# Nanobody substitutions against the UPF0102 protein GX591_20135

The target is the UPF0102 protein GX591_20135 from a Planctomycetota bacterium, and the sequence used may be just one domain of it. The binding site spans the ends of two helices, neighbouring strands and the loops that join them, mixing hydrophobic side chains with charged ones. The binder is a 120-residue nanobody. All structures and binding effects described here come from computation, and none has been measured.

Target sequence: MWPFGRNLSTGRRGERLAAKALKRAGCAILARNYRCAAGEADLVALAGDDTLVFAEVKTRSTDRYADPELAVNKAKRERYHKVARSYLRTIGRSDLAVRFDIVAVVLPRGARPVIRHIPDAFR

Starting nanobody: QVQLQESGGGLVQPGGSLRLSCAASGSSVSFQIQGWYRQTPGNQRELVATINKDGRPYYADSLKGRFTISRENAENTVYLQMNSLKPEDTAIYYCKYLGINVGPRLFDYWGQGTQVTVSS

In silico complex, binder last:
């Protein structure tokens, strides 16, 4: 945790915690808030040395996420695939596998954050 | 240009230990993942271990507990401590770094390899 400096918005704090969780799992963070013509990705990470992870970060301040709230509809899944292809071209690595994760972050008042990382959450 | 140099290989008896090192020289590169691979004749290179910038390691399942990967702070040097060596560990060991140079491209950098031979 970061007890000094500026107060971060709930969304920005959630993204920082999600990045930290991915790093603890052995990933390297390659990009944050990646944008291209097809859409956006909150975090792009390298898992091991062969898999790009595009992570959707969902942040709430008071409640747990229910599983239906973590669903990603067909249109959003299609946009994520386009975003992934754009990023692969940008970094010159068509050989990497692609995986889409959800990282759900709950930031309750007066309690420790709760992080739920769902690897390979949608395709 | 980045060059990786392995050292520490050699001949060792079963049950022995070796420590491999890999040092990077050349331009400034932001290394994202650093690791070790090995290759026996007629086979593809196989992953042994990787380590990220925060020092979090990953090991191939068959090697867990006998090998330890570590990195030197800020010097882009990676080590592989190999204990309780067996004849099946005989291979050429290569270091591999994944890094971003100037621009967004992610490059593989490979060393030349160092021979490890475990033989009674």
């Amino acid at each position: 945790m970061w007890p000094f400096g500026r107060n971060l918005s709930t969304g920005r704090r959630g993204e920082r915690l999600a990045a930290k969780a991915l790093k603890r799992a052995g990933c390297a963070i390659l990009a944050r808030n990646y944008r291209c013509a097809a859409g956006e990705a909150d975090l792009v990470a390298l898992a091991g040395d062969d898999t790009l992870v595009f992570a959707e970060v969902k942040t709430r301040s008071t409640d747990r996420y229910a599983d239906p709230e973590l669903a990603v509809n067909k249109a959003k899944r299609e946009r994520y695939h386009k975003v992934a292809r754009s990023y692969l071209r940008t970094i010159g690595r068509s050989d990497l596998a692609v995986r889409f994760d959800i990282v759900a972050v709950v930031l309750p008042r007066g309690a420790r954050p709760v992080i739920r990382h769902i690897p390979d959450a949608f395709r | 240009q980045v060059q990786l140099q392995e050292s520490g290989g050699g001949l060792v008896q079963p049950g022995g230990s070796l420590r491999l090192s890999c040092a990077a020289s050349g331009s400034s590169v932001s290394f994202q993942i650093q690791g070790w691979y090995r290759q026996t004749p007629g086979n593809q290179r196989e992953l042994v271990a990787t380590i990220n910038k925060d020092g979090r390691p990953y090991y191939a399942d068959s090697l867990k507990g006998r090998f330890t990967i570590s990195r030197e702070n800020a010097e882009n040097t990676v080590y592989l401590q190999m204990n309780s060596l067996k004849p099946e560990d005989t291979a050429i060991y290569y270091c591999k770094y994944l890094g971003i140079n100037v621009g967004p491209r992610l490059f593989d950098y490979w060393g030349q390899g160092t021979q490890v031979t475990v033989s009674s």

Residues are numbered sequentially along each chain, without an antibody numbering scheme. In the starting model, the nanobody's CDR1 lies against target Ala28, Leu30 and Leu46, while CDR2 meets the stretch from Lys23 to Cys27. CDR3 runs past target Thr90, Ile91 and Arg93, where binder Asp108 forms a salt bridge with the arginine. Binder Tyr37 and Lys96 both engage target Asp49.

Each variant carries one substitution and is compared with the parent sequence, meaning the best design up to that point.

## Leu106 to Gly

Changing Leu106 to Gly in CDR3 is predicted to be severely damaging. The leucine rests against target Ile91 and Arg93, and its backbone hydrogen-bonds to both. With glycine, the model finds no reliable placement for the nanobody. Glycine can still make backbone hydrogen bonds, so the likely problem is the loss of a hydrophobic side chain, together with added flexibility where the loop needs to hold its shape.

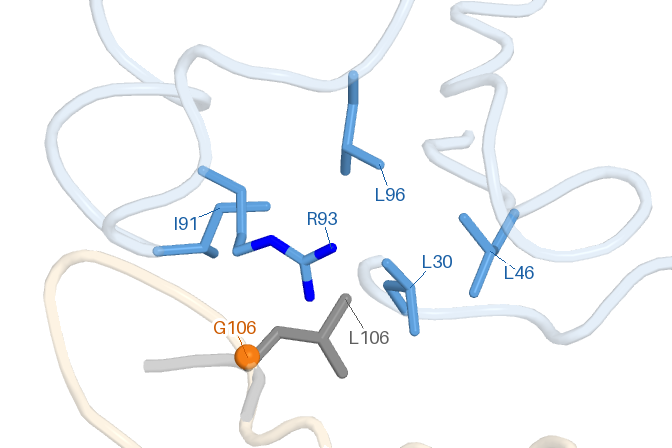
Leu106 to Gly, overlaid on the parent's pose, with the old side chain in gray, the new residue in orange and target residues including Ile91 and Arg93 in blue. Only one of the repeated predictions is pictured each time, with dashes for its possible hydrogen bonds; the discussion ignores those that don't recur across predictions.

## Asn52 to Trp

For Asn52 to Trp in CDR2, the predicted effect is strongly negative. The asparagine sits against target Gly26 and hydrogen-bonds to the backbone of Lys23, Gly26 and Cys27. The variant has no dependable binding mode. A small amide suits the exposed backbone at the end of a helix, whereas an indole ring probably neither fits the space nor reproduces those bonds.

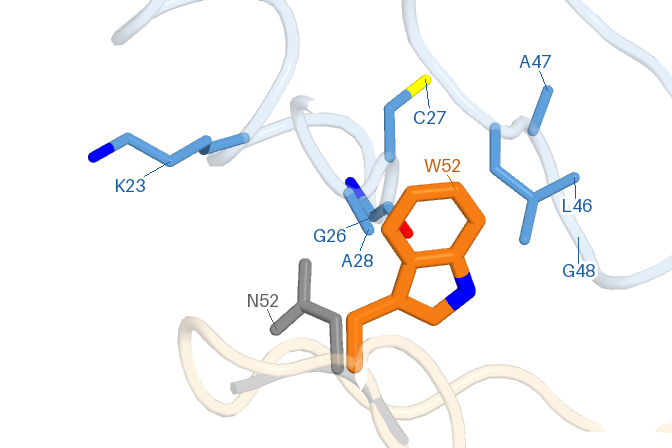
Asn52 to Trp, overlaid on the parent's pose, near target Lys23, Gly26 and Cys27.

## Pro104 to Glu

Pro104 to Glu, in CDR3, is predicted to do serious damage. The proline contacts target Thr90, but with glutamate the complex can no longer be modelled with confidence. Proline offers a compact nonpolar surface and restricts the backbone, and a flexible, charged side chain may fail on either count.

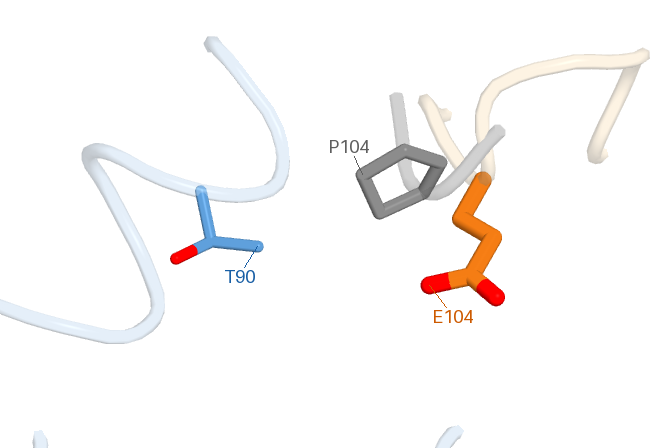
Pro104 to Glu, overlaid on the parent's pose, beside target Thr90.

## Arg56 to Tyr

The CDR2 substitution Arg56 to Tyr is predicted to be advantageous. The arginine lies against target Arg24, bringing like charges together. Tyrosine keeps contact with Arg24 and also reaches Lys23. The gain plausibly comes from removing the repulsion while giving the long aliphatic stems of these basic residues a ring to lie against. This variant becomes the parent sequence.

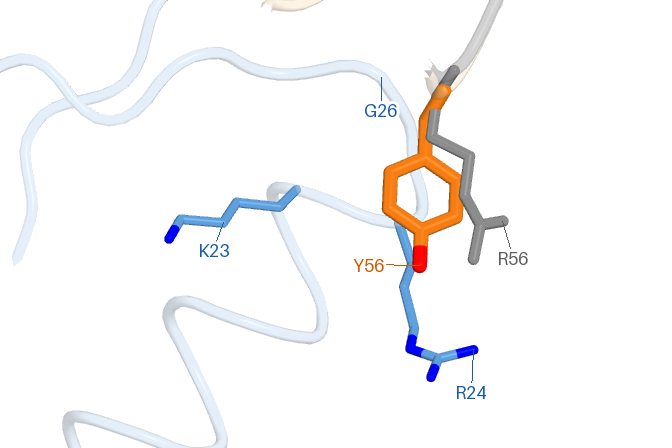
Arg56 to Tyr, with target Lys23, Arg24 and Gly26.

## Gln32 to Ile

Gln32 to Ile, in CDR1, is predicted to be tolerated, with no real gain. Glutamine leans on target Leu30, while isoleucine only grazes Leu30 and Ala28. Elsewhere, binder Leu98 loses its contact with target Asp49. A hydrophobic residue might seem a natural partner for Leu30, but the shorter, branched side chain apparently comes too little into contact to benefit. The parent keeps Gln32.

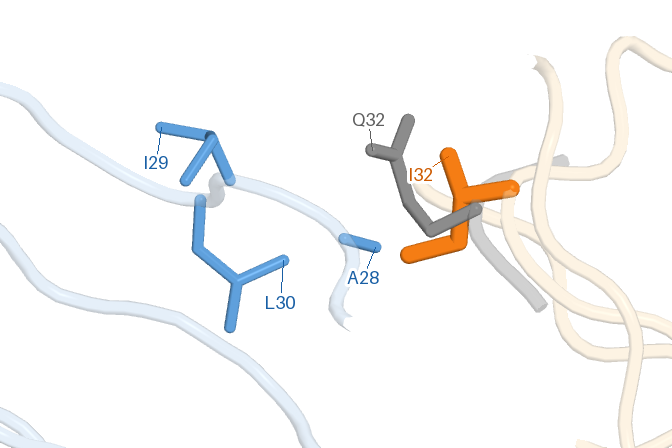
Gln32 to Ile, alongside target Ala28, Ile29 and Leu30.

## Leu98 to Glu

With Leu98 to Glu in CDR3, the predicted effect is sharply negative. In the parent, this leucine touches target Leu46 and Asp49. The glutamate variant settles into no trustworthy pose. A carboxylate here would lose the hydrophobic match with Leu46 and sit near an acidic residue, and both may contribute.

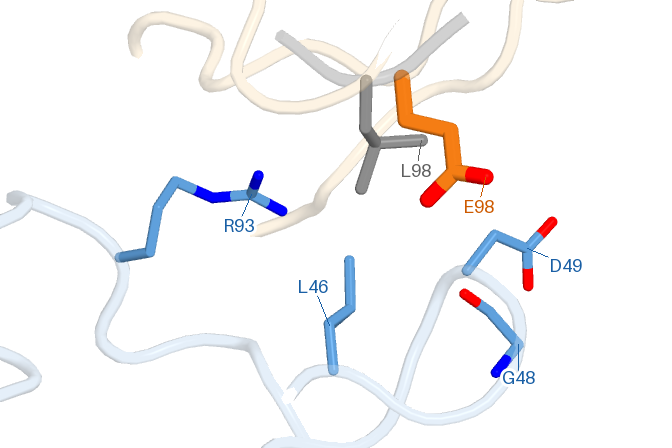
Leu98 to Glu, with target Leu46, Gly48, Asp49 and Arg93.

## Leu98 to Asp

Leu98 to Asp is also predicted to be highly damaging. The leucine's contacts with target Leu46 and Asp49 again give way to an uncertain placement of the whole nanobody. Shortening the acidic side chain brings no rescue, which suggests that the trouble goes beyond glutamate's length and involves putting a charge where a nonpolar group belongs.

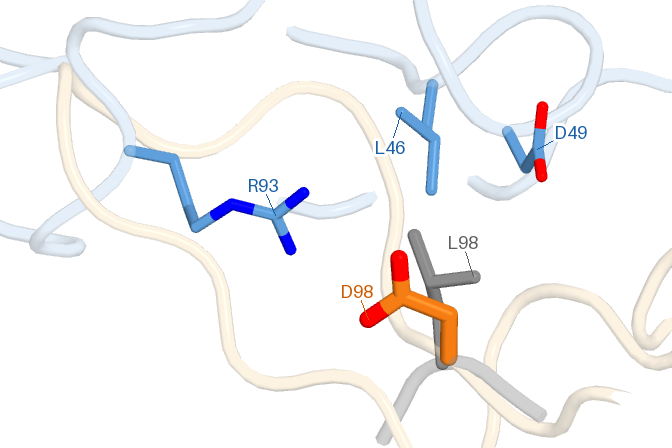
Leu98 to Asp, overlaid on the parent's pose, near target Leu46, Asp49 and Arg93.

## Arg105 to Ile

The predicted effect of Arg105 to Ile in CDR3 is neutral. Arginine lies against target Ile91 without forming a salt bridge, and isoleucine makes the same contact. This implies that the useful part of the arginine is its aliphatic stem and that its charge is dispensable. With no clear improvement, Arg105 stays.

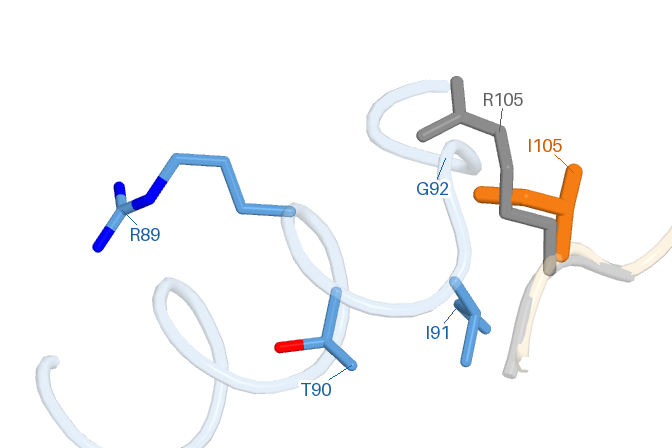
Arg105 to Ile, beside the target segment from Arg89 to Gly92.

## Leu106 to Gly in the Tyr56 background

Made in the parent that now carries Tyr56, Leu106 to Gly has a negative predicted effect. The leucine touches target Ile91 and Arg93 and shares a backbone hydrogen bond with Ile91, whereas glycine keeps no lasting contact with the target. Binder Tyr58 picks up target Ala47, and binder Leu98 loses target Asp49. The penalty is milder than before, but the disappearance of even the backbone bond supports the idea that the leucine holds this part of CDR3 in place.

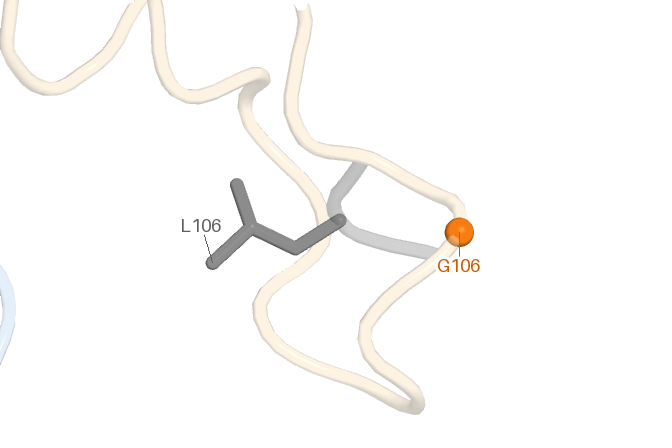
Leu106 to Gly, with the parent overlaid on the variant's pose and no target residue near enough to be drawn.

## Pro104 to Lys

Substituting Pro104 to Lys is predicted to be very damaging. Where proline sits against target Thr90, lysine merely brushes Thr90 and Ile91. Since both a positive and a negative residue fare badly here, the sign of the charge is unlikely to be the issue. The position more probably depends on proline's compact ring and its constraint on the loop.

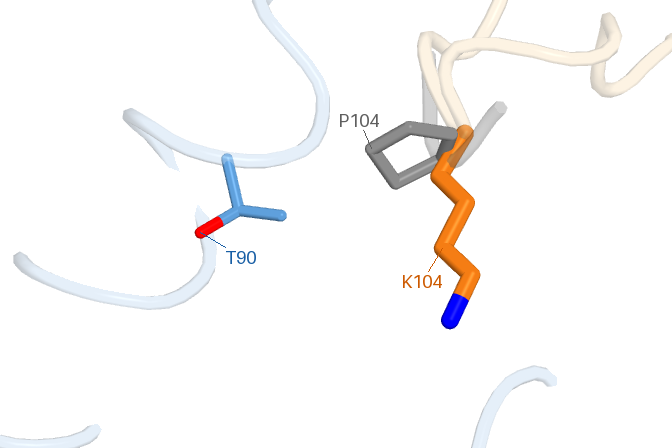
Pro104 to Lys, next to target Thr90.

## Arg105 to Gly

Arg105 to Gly has a negative predicted effect. The arginine's contact with target Ile91 dwindles to a glancing approach to Thr90 and Ile91. Taken with the tolerated isoleucine, this suggests that the position needs some aliphatic bulk to cover Ile91, although glycine may also loosen the loop.

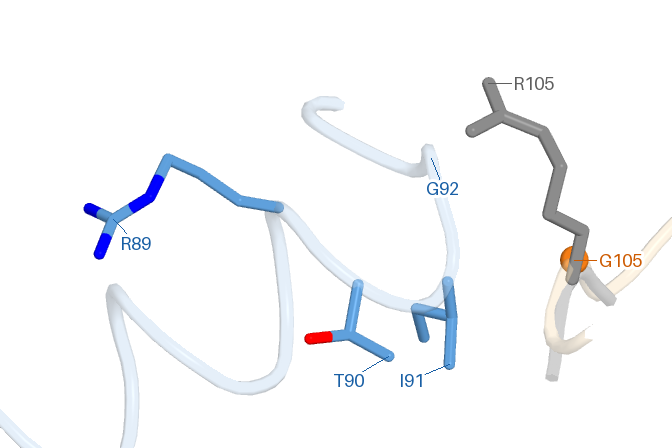
Arg105 to Gly, with target Arg89, Thr90, Ile91 and Gly92.

## Ile33 to Val

In CDR1, Ile33 to Val is predicted to be tolerated, leaving the design about level with its parent. Isoleucine touches target Ala28, Leu46 and Asp49, and the smaller valine retains only Leu46. Binder Asn52 gains a contact with Ala28, which may offset part of the loss. The full hydrophobic reach of isoleucine thus seems unnecessary, though trimming it brings no benefit and the substitution is not kept.

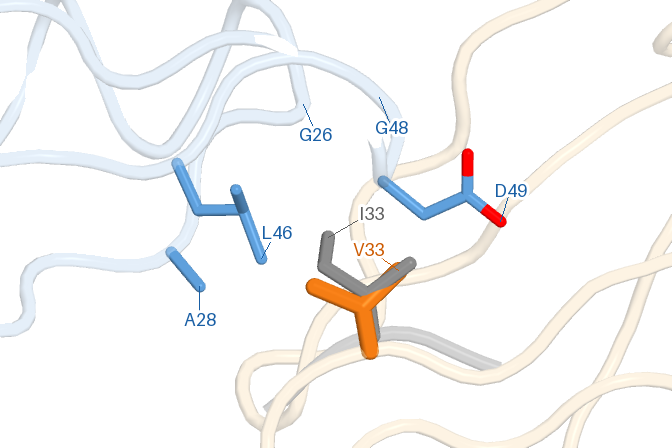
Ile33 to Val, with target residues including Ala28, Leu46 and Asp49.

## Ile33 to Arg

For Ile33 to Arg, the predicted effect is positive. The arginine trades isoleucine's contacts with target Ala28, Leu46 and Asp49 for a hydrogen bond to the backbone of Ala47 and a salt bridge with Asp50.

The surrounding interface rearranges too. Binder Tyr37 moves its hydrogen bond from target Asp49 to Asp50 and no longer rests on Asp49, and binder Lys96 loses its salt bridge with Asp49. Binder Leu47 and Tyr58 now touch Asp49 instead. A long, basic side chain appears to suit this acidic loop, which isoleucine and valine cannot engage through charge or side-chain hydrogen bonds, though the gain may belong to the rearrangement as a whole. Arg33 joins Tyr56 in the parent sequence.

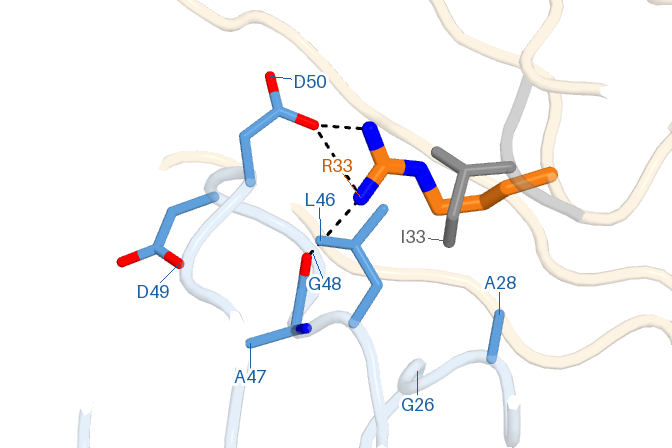
Ile33 to Arg, with target residues including Ala47, Asp49 and Asp50.

## Gly103 to Ser

Gly103 to Ser, in CDR3, leaves predicted binding essentially unchanged. Neither residue makes a persistent contact with the target, although nearby binder Leu106 gains one with target Arg93. The loop seems able to accept a small side chain here without profiting from it, and the parent retains glycine.

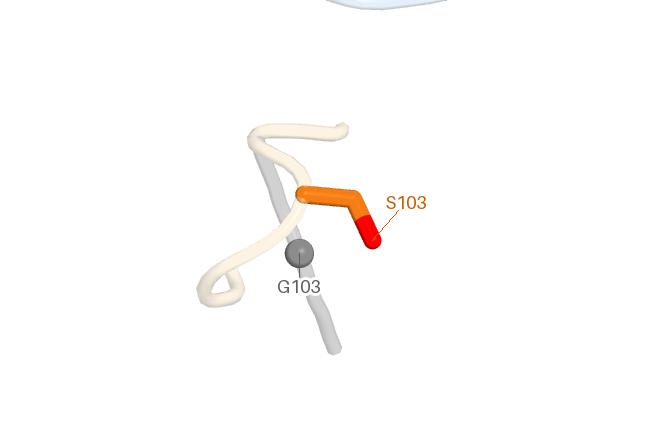
Gly103 to Ser, with no target residue close enough to show.

## Ile100 to Leu

Another CDR3 substitution, Ile100 to Leu, is predicted to be tolerated. Both isomers stay clear of steady contact with the target. Binder Leu106 comes to rest against target Arg93 but loses its backbone hydrogen bond to that residue. Little net change is reasonable for a conservative swap outside the contact surface, and Ile100 remains.

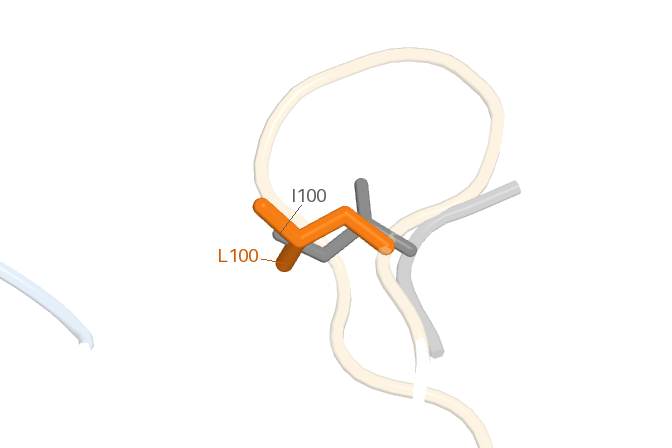
Ile100 to Leu, with no target residue within drawing range.

## Leu98 to Tyr

Leu98 to Tyr is predicted to be severely damaging. In the current parent, the leucine contacts target Leu46, and with tyrosine no credible arrangement of the complex emerges. Tyrosine is uncharged, so charge alone cannot account for every loss at this position. Together, the glutamate, aspartate and tyrosine variants point to a snug space that favors a medium-sized aliphatic side chain.

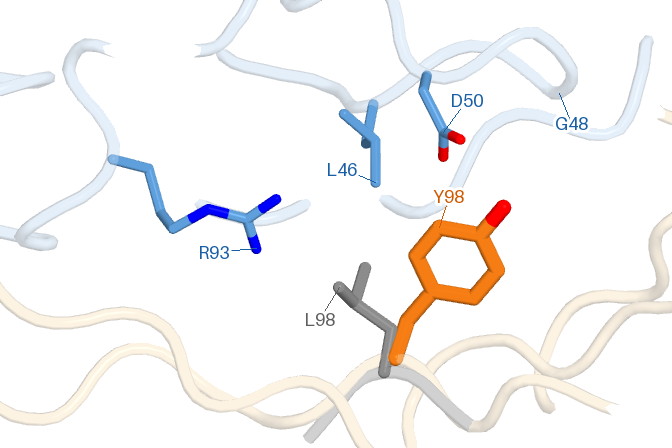
Leu98 to Tyr, overlaid on the parent's pose, near target Leu46, Gly48, Asp50 and Arg93.

## Tyr58 to Phe

Tyr58 to Phe, in CDR2, has a neutral predicted effect. Either ring lies against target Gly48 and Asp49. The aromatic surface therefore seems to supply the contact, with little help from the hydroxyl group. The parent sequence keeps Tyr58.

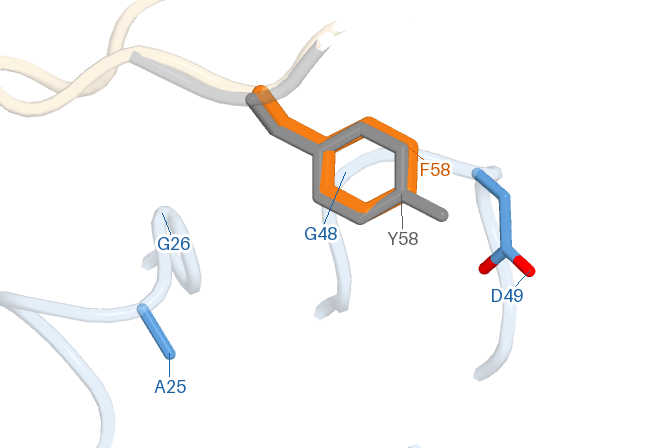
Tyr58 to Phe, with target Ala25, Gly26, Gly48 and Asp49.

## Arg105 to Phe

The predicted effect of Arg105 to Phe is strongly negative. The nanobody adopts a different pose, in which position 105 leaves target Ile91 and meets target His81, Ala84, Arg85, Leu88 and Val98. These new contacts belong to a much less favorable model, so they should not be read as an improved fit. The contacts do not reveal why the pose changes. Because isoleucine is tolerated, one possibility is that the original site accepts aliphatic bulk more readily than a rigid aromatic ring.

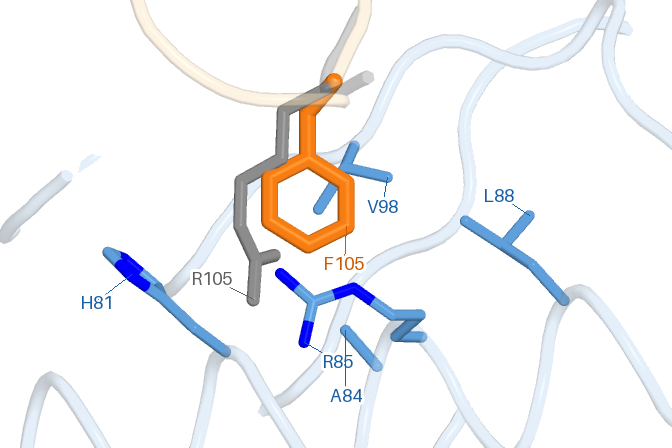
Arg105 to Phe, with the parent overlaid on the variant's pose, near target His81, Ala84, Arg85, Leu88 and Val98.

## The resulting design

The best design carries two substitutions, Arg56 to Tyr and Ile33 to Arg. It is predicted to be a large improvement on the starting nanobody, and its interface is modelled with confidence.

Final nanobody: QVQLQESGGGLVQPGGSLRLSCAASGSSVSFQRQGWYRQTPGNQRELVATINKDGYPYYADSLKGRFTISRENAENTVYLQMNSLKPEDTAIYYCKYLGINVGPRLFDYWGQGTQVTVSS

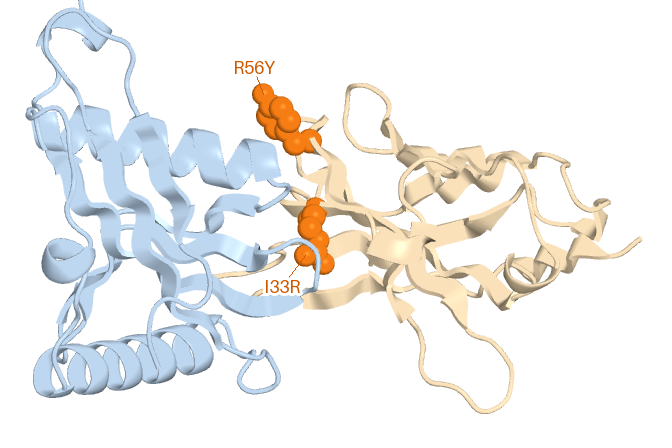
The whole final complex, with the target in pale blue, the nanobody in pale orange and the substituted side chains, Arg33 and Tyr56, as orange spheres.

## What the predictions favor on this target

At the target's acidic loop, the predictions favor basic and hydrogen-bonding partners. In the final model, binder Arg33 and Lys96 form salt bridges with target Asp50, Tyr37 hydrogen-bonds to it, and Arg33 also bonds to the backbone of target Ala47. Binder Leu47, Thr50 and Tyr58 cover target Gly48 and Asp49, with phenylalanine serving equally well at position 58. Next to target Leu46, binder position 98 is best left as leucine, since acidic residues and tyrosine are all predicted to be very damaging.

At the helix end bearing target Lys23 and Arg24, a neutral aromatic residue at binder position 56 is favored over a positive charge. Position 52 appears to need a small polar side chain, such as the asparagine that bonds to the backbone of target Lys23 and Cys27, and tryptophan should be avoided there.

Along target Thr90, Ile91 and Arg93, the predictions favor preserving the shape of CDR3: proline at 104, an aliphatic stem such as that of arginine or isoleucine at 105, and leucine at 106. Binder Asp108 supplies a salt bridge to Arg93, though no variant tests its importance. The substitutions to avoid in this stretch are charged residues at 104, glycine at 105 or 106, and phenylalanine at 105. Binder positions 32, 100 and 103 accept the modest changes tried, with no predicted gain in binding.